# Nanobody design against a COG4315 family predicted lipoprotein from Micrococcales

Target sequence: MEETPAGFTLTTADTELGEVIVDADGNVVYHFDKDTQGADASACAGECATKWPAVPADADVELDGVSGETGTITGVDGEDQLTLNGWPLYYFAGDTEAGMTAGQGLMDVWWVLDPAGEPVH

Starting nanobody, numbered sequentially along the chain: EVQLLESGGGLVQPGGSLRLSCAASGRAVSELDMAWFRQAPGKERELVSEIETDGELYYADSVKGRFTISRDNSKNTLYLQMNSLKPEDTAVYYCNALLFVNLVASDYWGQGTLVTVSS

The two are predicted to dock like this:
């Protein structure tokens, strides 16, 4: 039996890339340059979505040390995906431990986010 | 280890065509997300086109309808067919490949090939 998550928090953590946005478990979230700000669909489909799972928007989102406006789109799997400032958010499947940033700069289109929700280059 | 070698660049007049090649070794191109990037003098490197392992395609708006990305698994080579070339297409073009196995991402780049579009 699966339970619905109670809530979701974006917070920050210090990394080698500076202070970046993470979820409550310390998992880094990413910006994807191929997305369109404010669009109602993610550009990351198929195999892309396997490597870069969508950050869920299952419940009320709280921001702790993060500025910006949250929103929701329907992700490629039909489930709600969290946005920040109109940009869809992702995890990277290669980040197997909290605080990892192994997705940073991959193919020059994947970037961690600073506390203001801006991609870090 | 994946190695990428670009070829096919050169000097061409506006309206002309070129086909770039990126010969891969170490892994089959069918196992790689592959892309073409370009960098013009004084500008940041930009994504031109991508083909994913599942065949999903991407084109930058500036090249849609003029450029076609493809790959030939039997020759282990990625191509970029560039038609209706413009002076603003002048750049060094780079082949890029992403390998993602066992939750480890490895990012590979070629050394680039120069395309000059000039009257």
């Amino acid at each position: 039996m699966e339970e619905t998550p109670a809530g979701f928090t974006l917070t920050t953590a210090d990394t080698e890339l500076g202070e970046v946005i993470v979820d409550a478990d310390g998992n880094v979230v990413y910006h994807f340059d191929k997305d369109t700000q404010g669009a109602d669909a993610s550009a990351c489909a198929g195999e892309c979505a396997t490597k870069w799972p969508a950050v869920p928007a299952d419940a009320d989102v709280e921001l702790d040390g993060v500025s910006g406006e949250t929103g929701t789109i329907t992700g490629v799997d039909g489930e709600d995906q969290l946005t920040l400032n109109g940009w869809p958010l992702y995890y990277f499947a290669g980040d197997t431990e909290a605080g990892m940033t192994a997705g940073q700069g991959l193919m020059d289109v994947w970037w961690v986010l600073d506390p203001a929700g801006e991609p870090v280059h | 280890e994946v190695q990428l070698l670009e070829s096919g660049g050169g000097l061409v007049q506006p309206g002309g065509s070129l086909r770039l090649s990126c010969a891969a070794s170490g892994r089959a191109v069918s196992e790689l997300d592959m892309a073409w990037f370009r960098q013009a003098p004084g500008k940041e490197r930009e994504l031109v086109s991508e083909i994913e392992t599942d065949g999903e395609l991407y084109y930058a708006d500036s090249v849609k309808g003029r450029f076609t990305i493809s790959r030939d698994n039997s020759k282990n080579t990625l191509y970029l067919q560039m038609n209706s070339l413009k002076p603003e297409d002048t750049a060094v073009y780079y082949c890029n490949a992403l390998l993602f196995v066992n939750l480890v991402a490895s990012d590979y780049w070629g050394q680039g090939t120069l395309v000059t579009v000039s009257s």

All structures and outcomes below were computed, and remain plausible but untested predictions.

## Position 100 and the CDR2 contacts

In the first trial, the CDR3 mutation F100V was predicted to be damaging relative to the template, meaning the best design so far. The phenylalanine had rested against target K51, F92, A93 and G94, a patch that valine was probably too short to cover. The variant could not be placed reliably on the target.

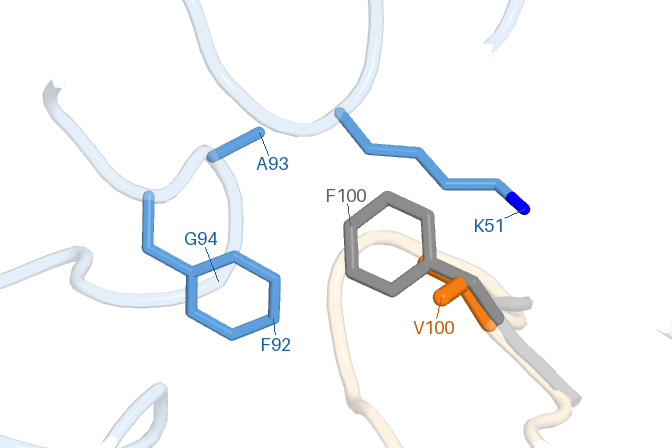
F100V beside target K51, F92, A93 and G94, with the old side chain gray, the new one orange and target residues blue. Here and below, any dashes link polar atoms that lie close in one sampled model; the text counts only contacts that most of the models share.

Y58Q in CDR2, combined with L98I in CDR3, gave a nanobody predicted to bind more weakly. Y58 had lain against target K34, and L98 against target L106 and M107. One mutation removed a ring and the other moved a branch nearer the backbone, but the pose was uncertain and neither could be blamed individually.

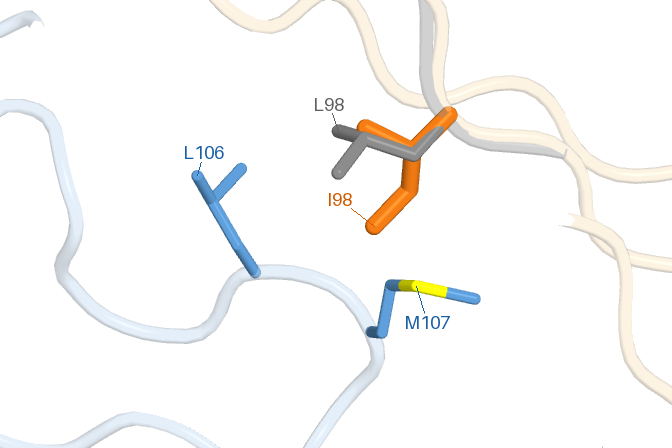
L98I, laid onto the template's pose, with target L106 and M107.

E52P, in CDR2, was also predicted to be damaging. The glutamate had only grazed target K34, A45, E47 and C48, so its contacts offered little explanation. Proline may have distorted the backbone, although no dependable pose was available to show this.

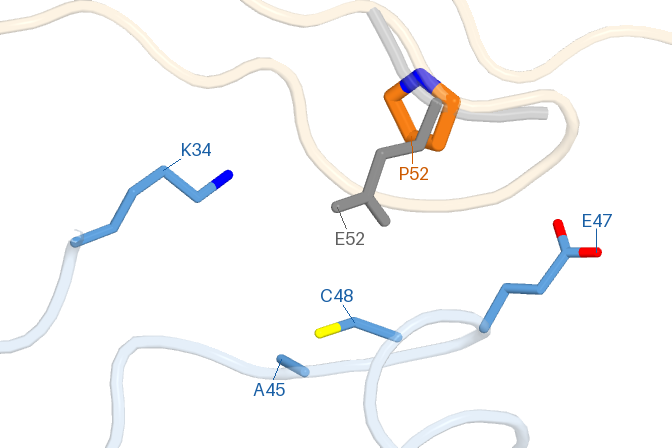
E52P near target K34, A45, E47 and C48.

## Along CDR3

N96Y was predicted to be advantageous and became part of the template. Asparagine had simply leaned on target M107, whereas tyrosine both packed against it and hydrogen-bonded to its backbone. The longer side chain apparently compensated for losses elsewhere: binder D33 left target M107, binder D107 lost its hydrogen bond to that residue, and binder W109 left target D108.

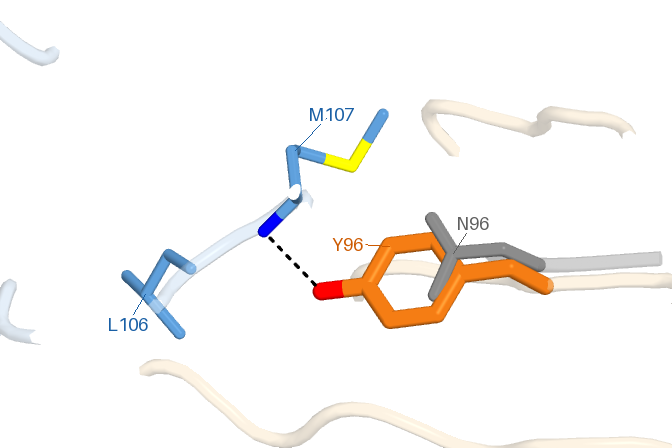
N96Y with target L106 and M107.

With L103R, the nanobody was predicted to bind much more weakly. Leucine had covered target A93 and T96, and its replacement was longer and positively charged. The model found no convincing placement for the variant, leaving the cause open.

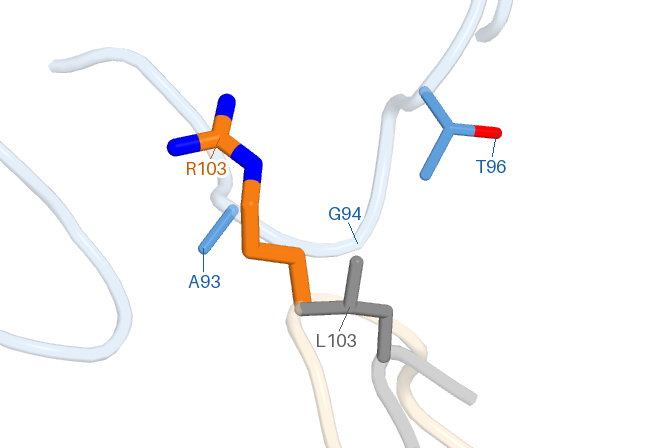
L103R near target A93, G94 and T96.

A105L was likewise predicted to be severely damaging, and its pose was unresolved. The alanine had sat against target F92, where there may have been too little room for leucine.

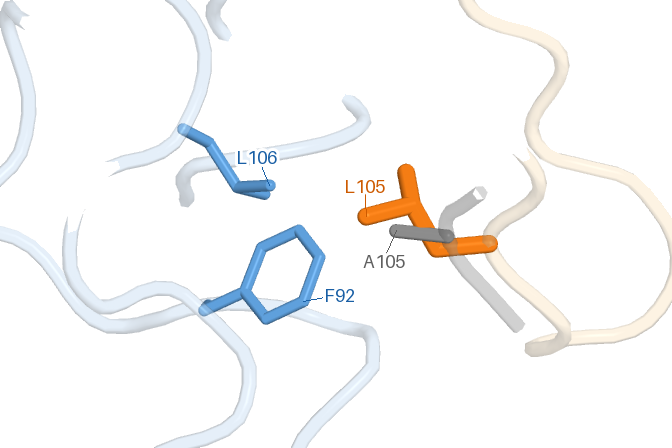
A105L beside target F92 and L106.

Y58F and F100W together were predicted to weaken binding greatly. The first removed a hydroxyl from the ring beside target K34, and the second enlarged the ring on target K51, F92, A93 and G94. Crowding by tryptophan was plausible, but without a trustworthy pose or separate trials, the cause could not be assigned.

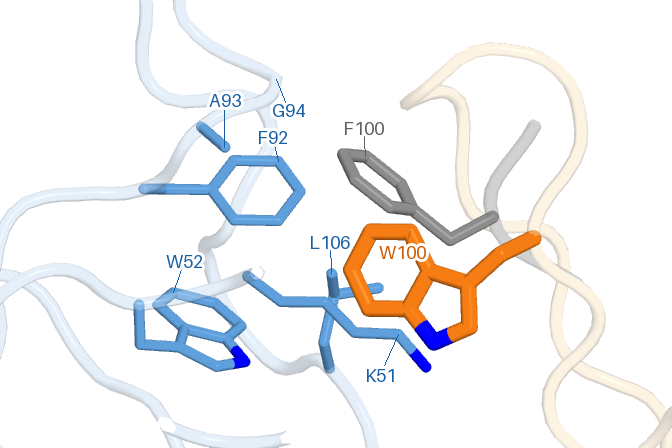
F100W among target K51, W52, F92, A93, G94 and L106.

Pairing L98A with D107L was predicted to be highly damaging. Alanine removed most of a side chain that had contacted target L106 and M107, while leucine replaced an acid that had merely brushed target L106. Either the lost packing or the lost polar group could have mattered, and the binding arrangement was unclear.

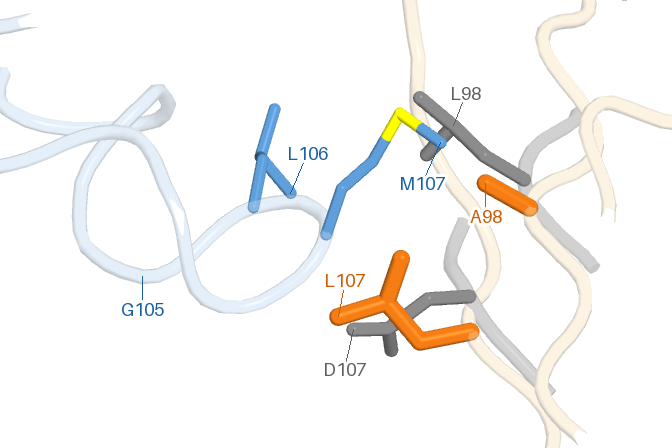
L98A and D107L near target G105, L106 and M107.

For L103F, the prediction was again much weaker binding, with no settled pose. A rigid ring may have fitted target A93 and T96 less well than leucine had, so greater hydrophobic area was no guarantee of a gain.

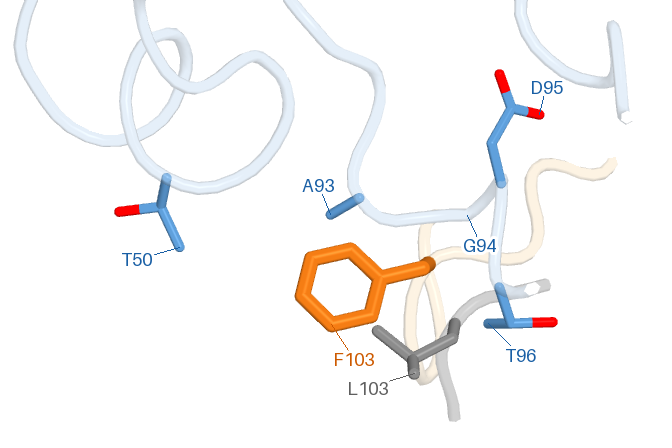
L103F, laid onto the template's pose, with target T50, A93, G94, D95 and T96.

Y96F was predicted to be strongly damaging and left the placement in doubt. Phenylalanine retained the ring that had packed against target M107 but lacked the hydroxyl. This suggested that the hydrogen bond to the target backbone was central to the value of tyrosine.

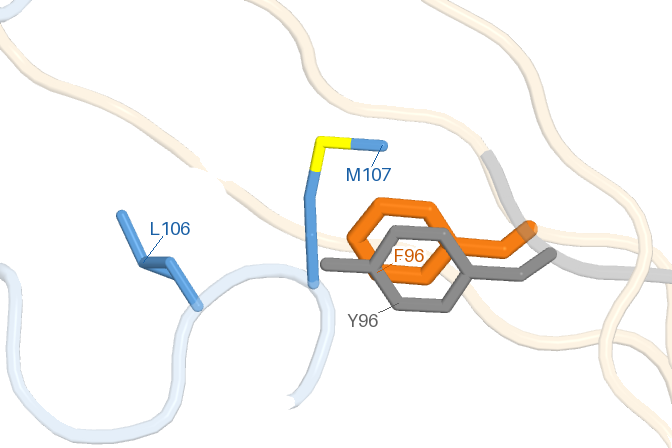
Y96F beside target L106 and M107.

F100M also produced a design predicted to bind far more weakly, with an unreliable pose. Methionine is hydrophobic but flexible, and offered no flat face to target K51, F92, A93 and G94. Together with the valine result, this pointed to a need for the shape of phenylalanine.

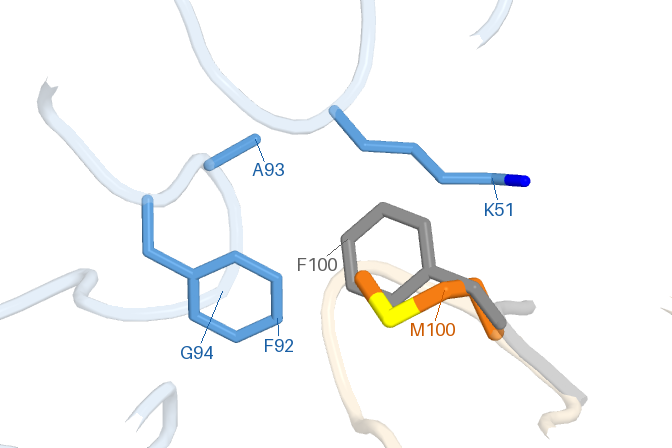
F100M, laid onto the template's pose, with target K51, F92, A93 and G94.

L103R combined with D107E was predicted to be highly advantageous, and both mutations entered the template. Arginine kept the contact with target T96 and exchanged packing on target A93 for a hydrogen bond to its backbone. Glutamate, one carbon longer than the aspartate that had skimmed target L106, packed against that residue and restored a hydrogen bond to the target M107 backbone. Meanwhile, binder L98 lost contact with target M107, and binder A105 with target F92.

Because L103R alone had been predicted to be very damaging, any benefit from arginine appeared to depend on glutamate. D107E was not tried alone, so the credit belonged to the pair.

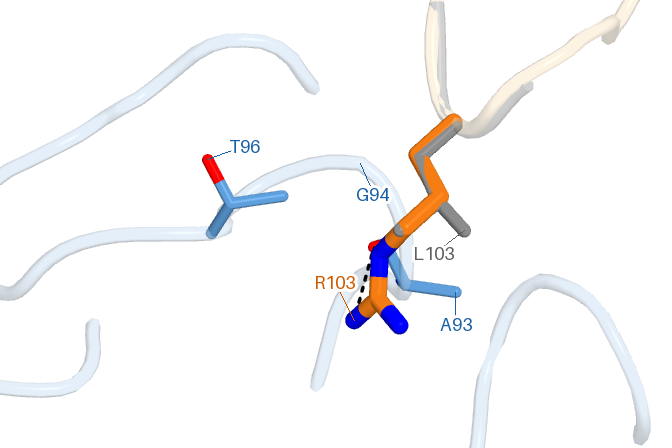
L103R with target A93, G94 and T96.

A105P was predicted to be damaging and was not retained. Alanine had now been resting on target L106. Proline contacted both L106 and F92 of the target, and binder L98 regained target M107. However, binder F100 lost target A93 and G94, and binder R103 traded its hydrogen bond to target A93 for simple packing. The local gains seemed to come at the expense of the neighboring loop contacts.

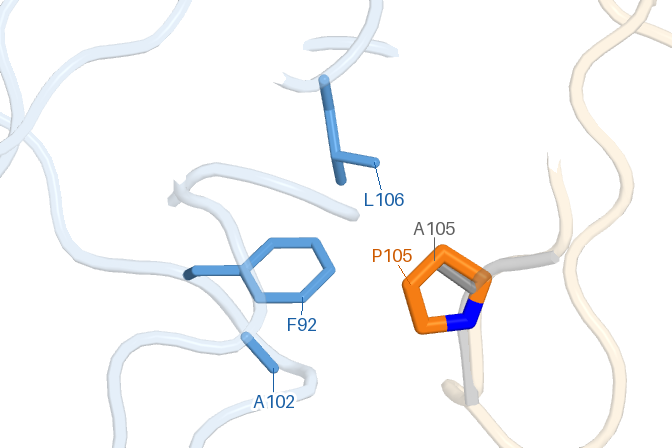
A105P near target F92, A102 and L106.

## Contacts with target K34, M107 and K51

The CDR2 mutation Y58W was predicted to make the nanobody bind more tightly and was carried forward. Both rings lay against target K34, so no new partner explained the gain. The broader tryptophan may have covered more of the lysine's hydrocarbon stem or interacted better with its positive charge.

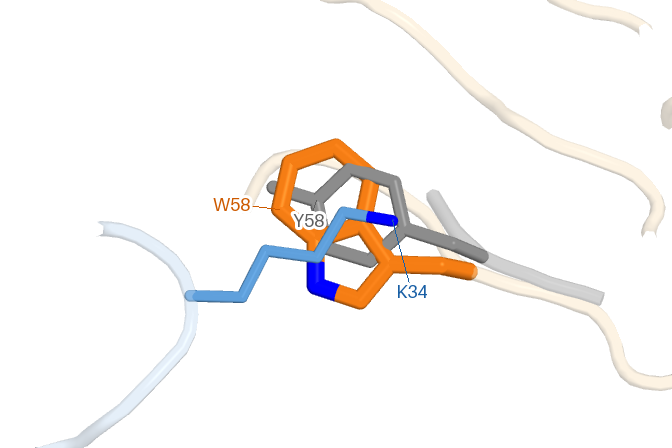
Y58W against target K34.

The reversion Y96N was predicted to be very damaging. Asparagine still touched target M107 but lost the backbone hydrogen bond. Binder L47 also lost contact with that methionine, although binder A105 regained target F92. With the phenylalanine result, this suggested that position 96 needed both the reach of tyrosine and its hydroxyl.

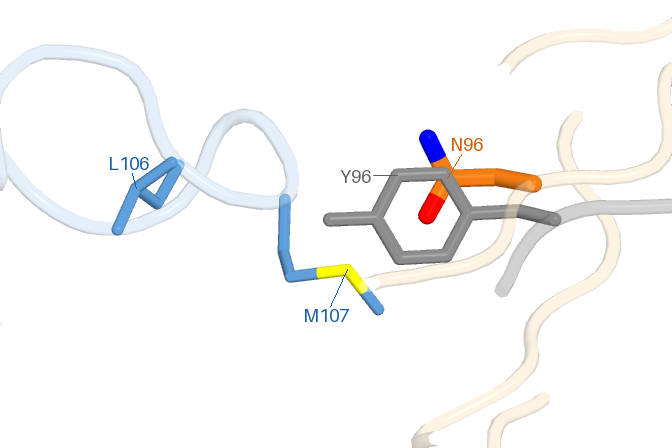
Y96N with target L106 and M107.

D33P, in CDR1, was predicted to weaken binding and was set aside. Aspartate had formed a salt bridge with target K51, which the uncharged proline scarcely reached. Binder E52 took over the salt bridge, but apparently did not make up for the lost aspartate or a possible backbone constraint.

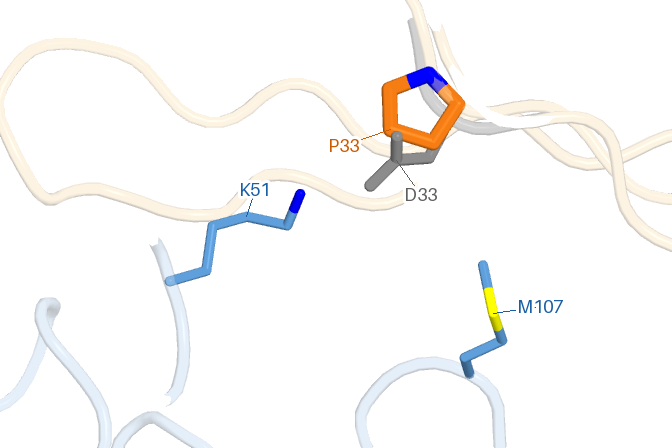
D33P near target K51 and M107.

## The interface as a whole

The best design carried Y58W, N96Y, L103R and D107E. It was predicted to bind far more tightly than the starting nanobody, and its interface was modelled with confidence.

Final sequence: EVQLLESGGGLVQPGGSLRLSCAASGRAVSELDMAWFRQAPGKERELVSEIETDGELWYADSVKGRFTISRDNSKNTLYLQMNSLKPEDTAVYYCYALLFVNRVASEYWGQGTLVTVSS

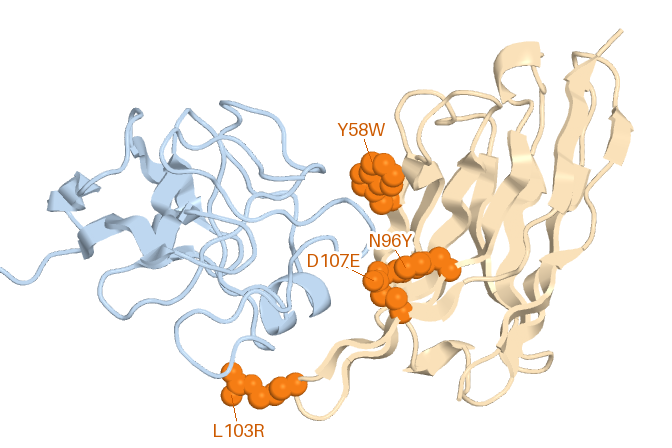
The final complex, with the target pale blue, the binder pale orange and side chains that differ from the start shown as orange spheres.

The predictions favored a binder that surrounded target M107 with packing contacts while hydrogen-bonding to its backbone. Binder Y96 and E107 supplied the hydrogen bonds, while F37, L47, E50 and Y96 supplied the packing. Binder A105 and E107 covered the adjacent target L106. At the target's F92–T96 loop, the preferred combination was phenylalanine at binder position 100 and arginine at 103, the latter only alongside glutamate at 107.

Around this core, the predictions favored an acid at binder position 33 for target K51 and a broad aromatic at 58 for target K34. The salt bridges from binder E50 to target K34 and binder R45 to target D108 persisted, as did the hydrogen bond from binder D54 to the target E47 backbone, but none was tested by mutation.

The predictions argued against proline at binder positions 33, 52 and 105, leucine at 105, phenylalanine at 103, valine or methionine at 100, and shortening Y96 or removing its hydroxyl. Binder L98 was changed only in unfavorable pairs, so its own importance remained uncertain.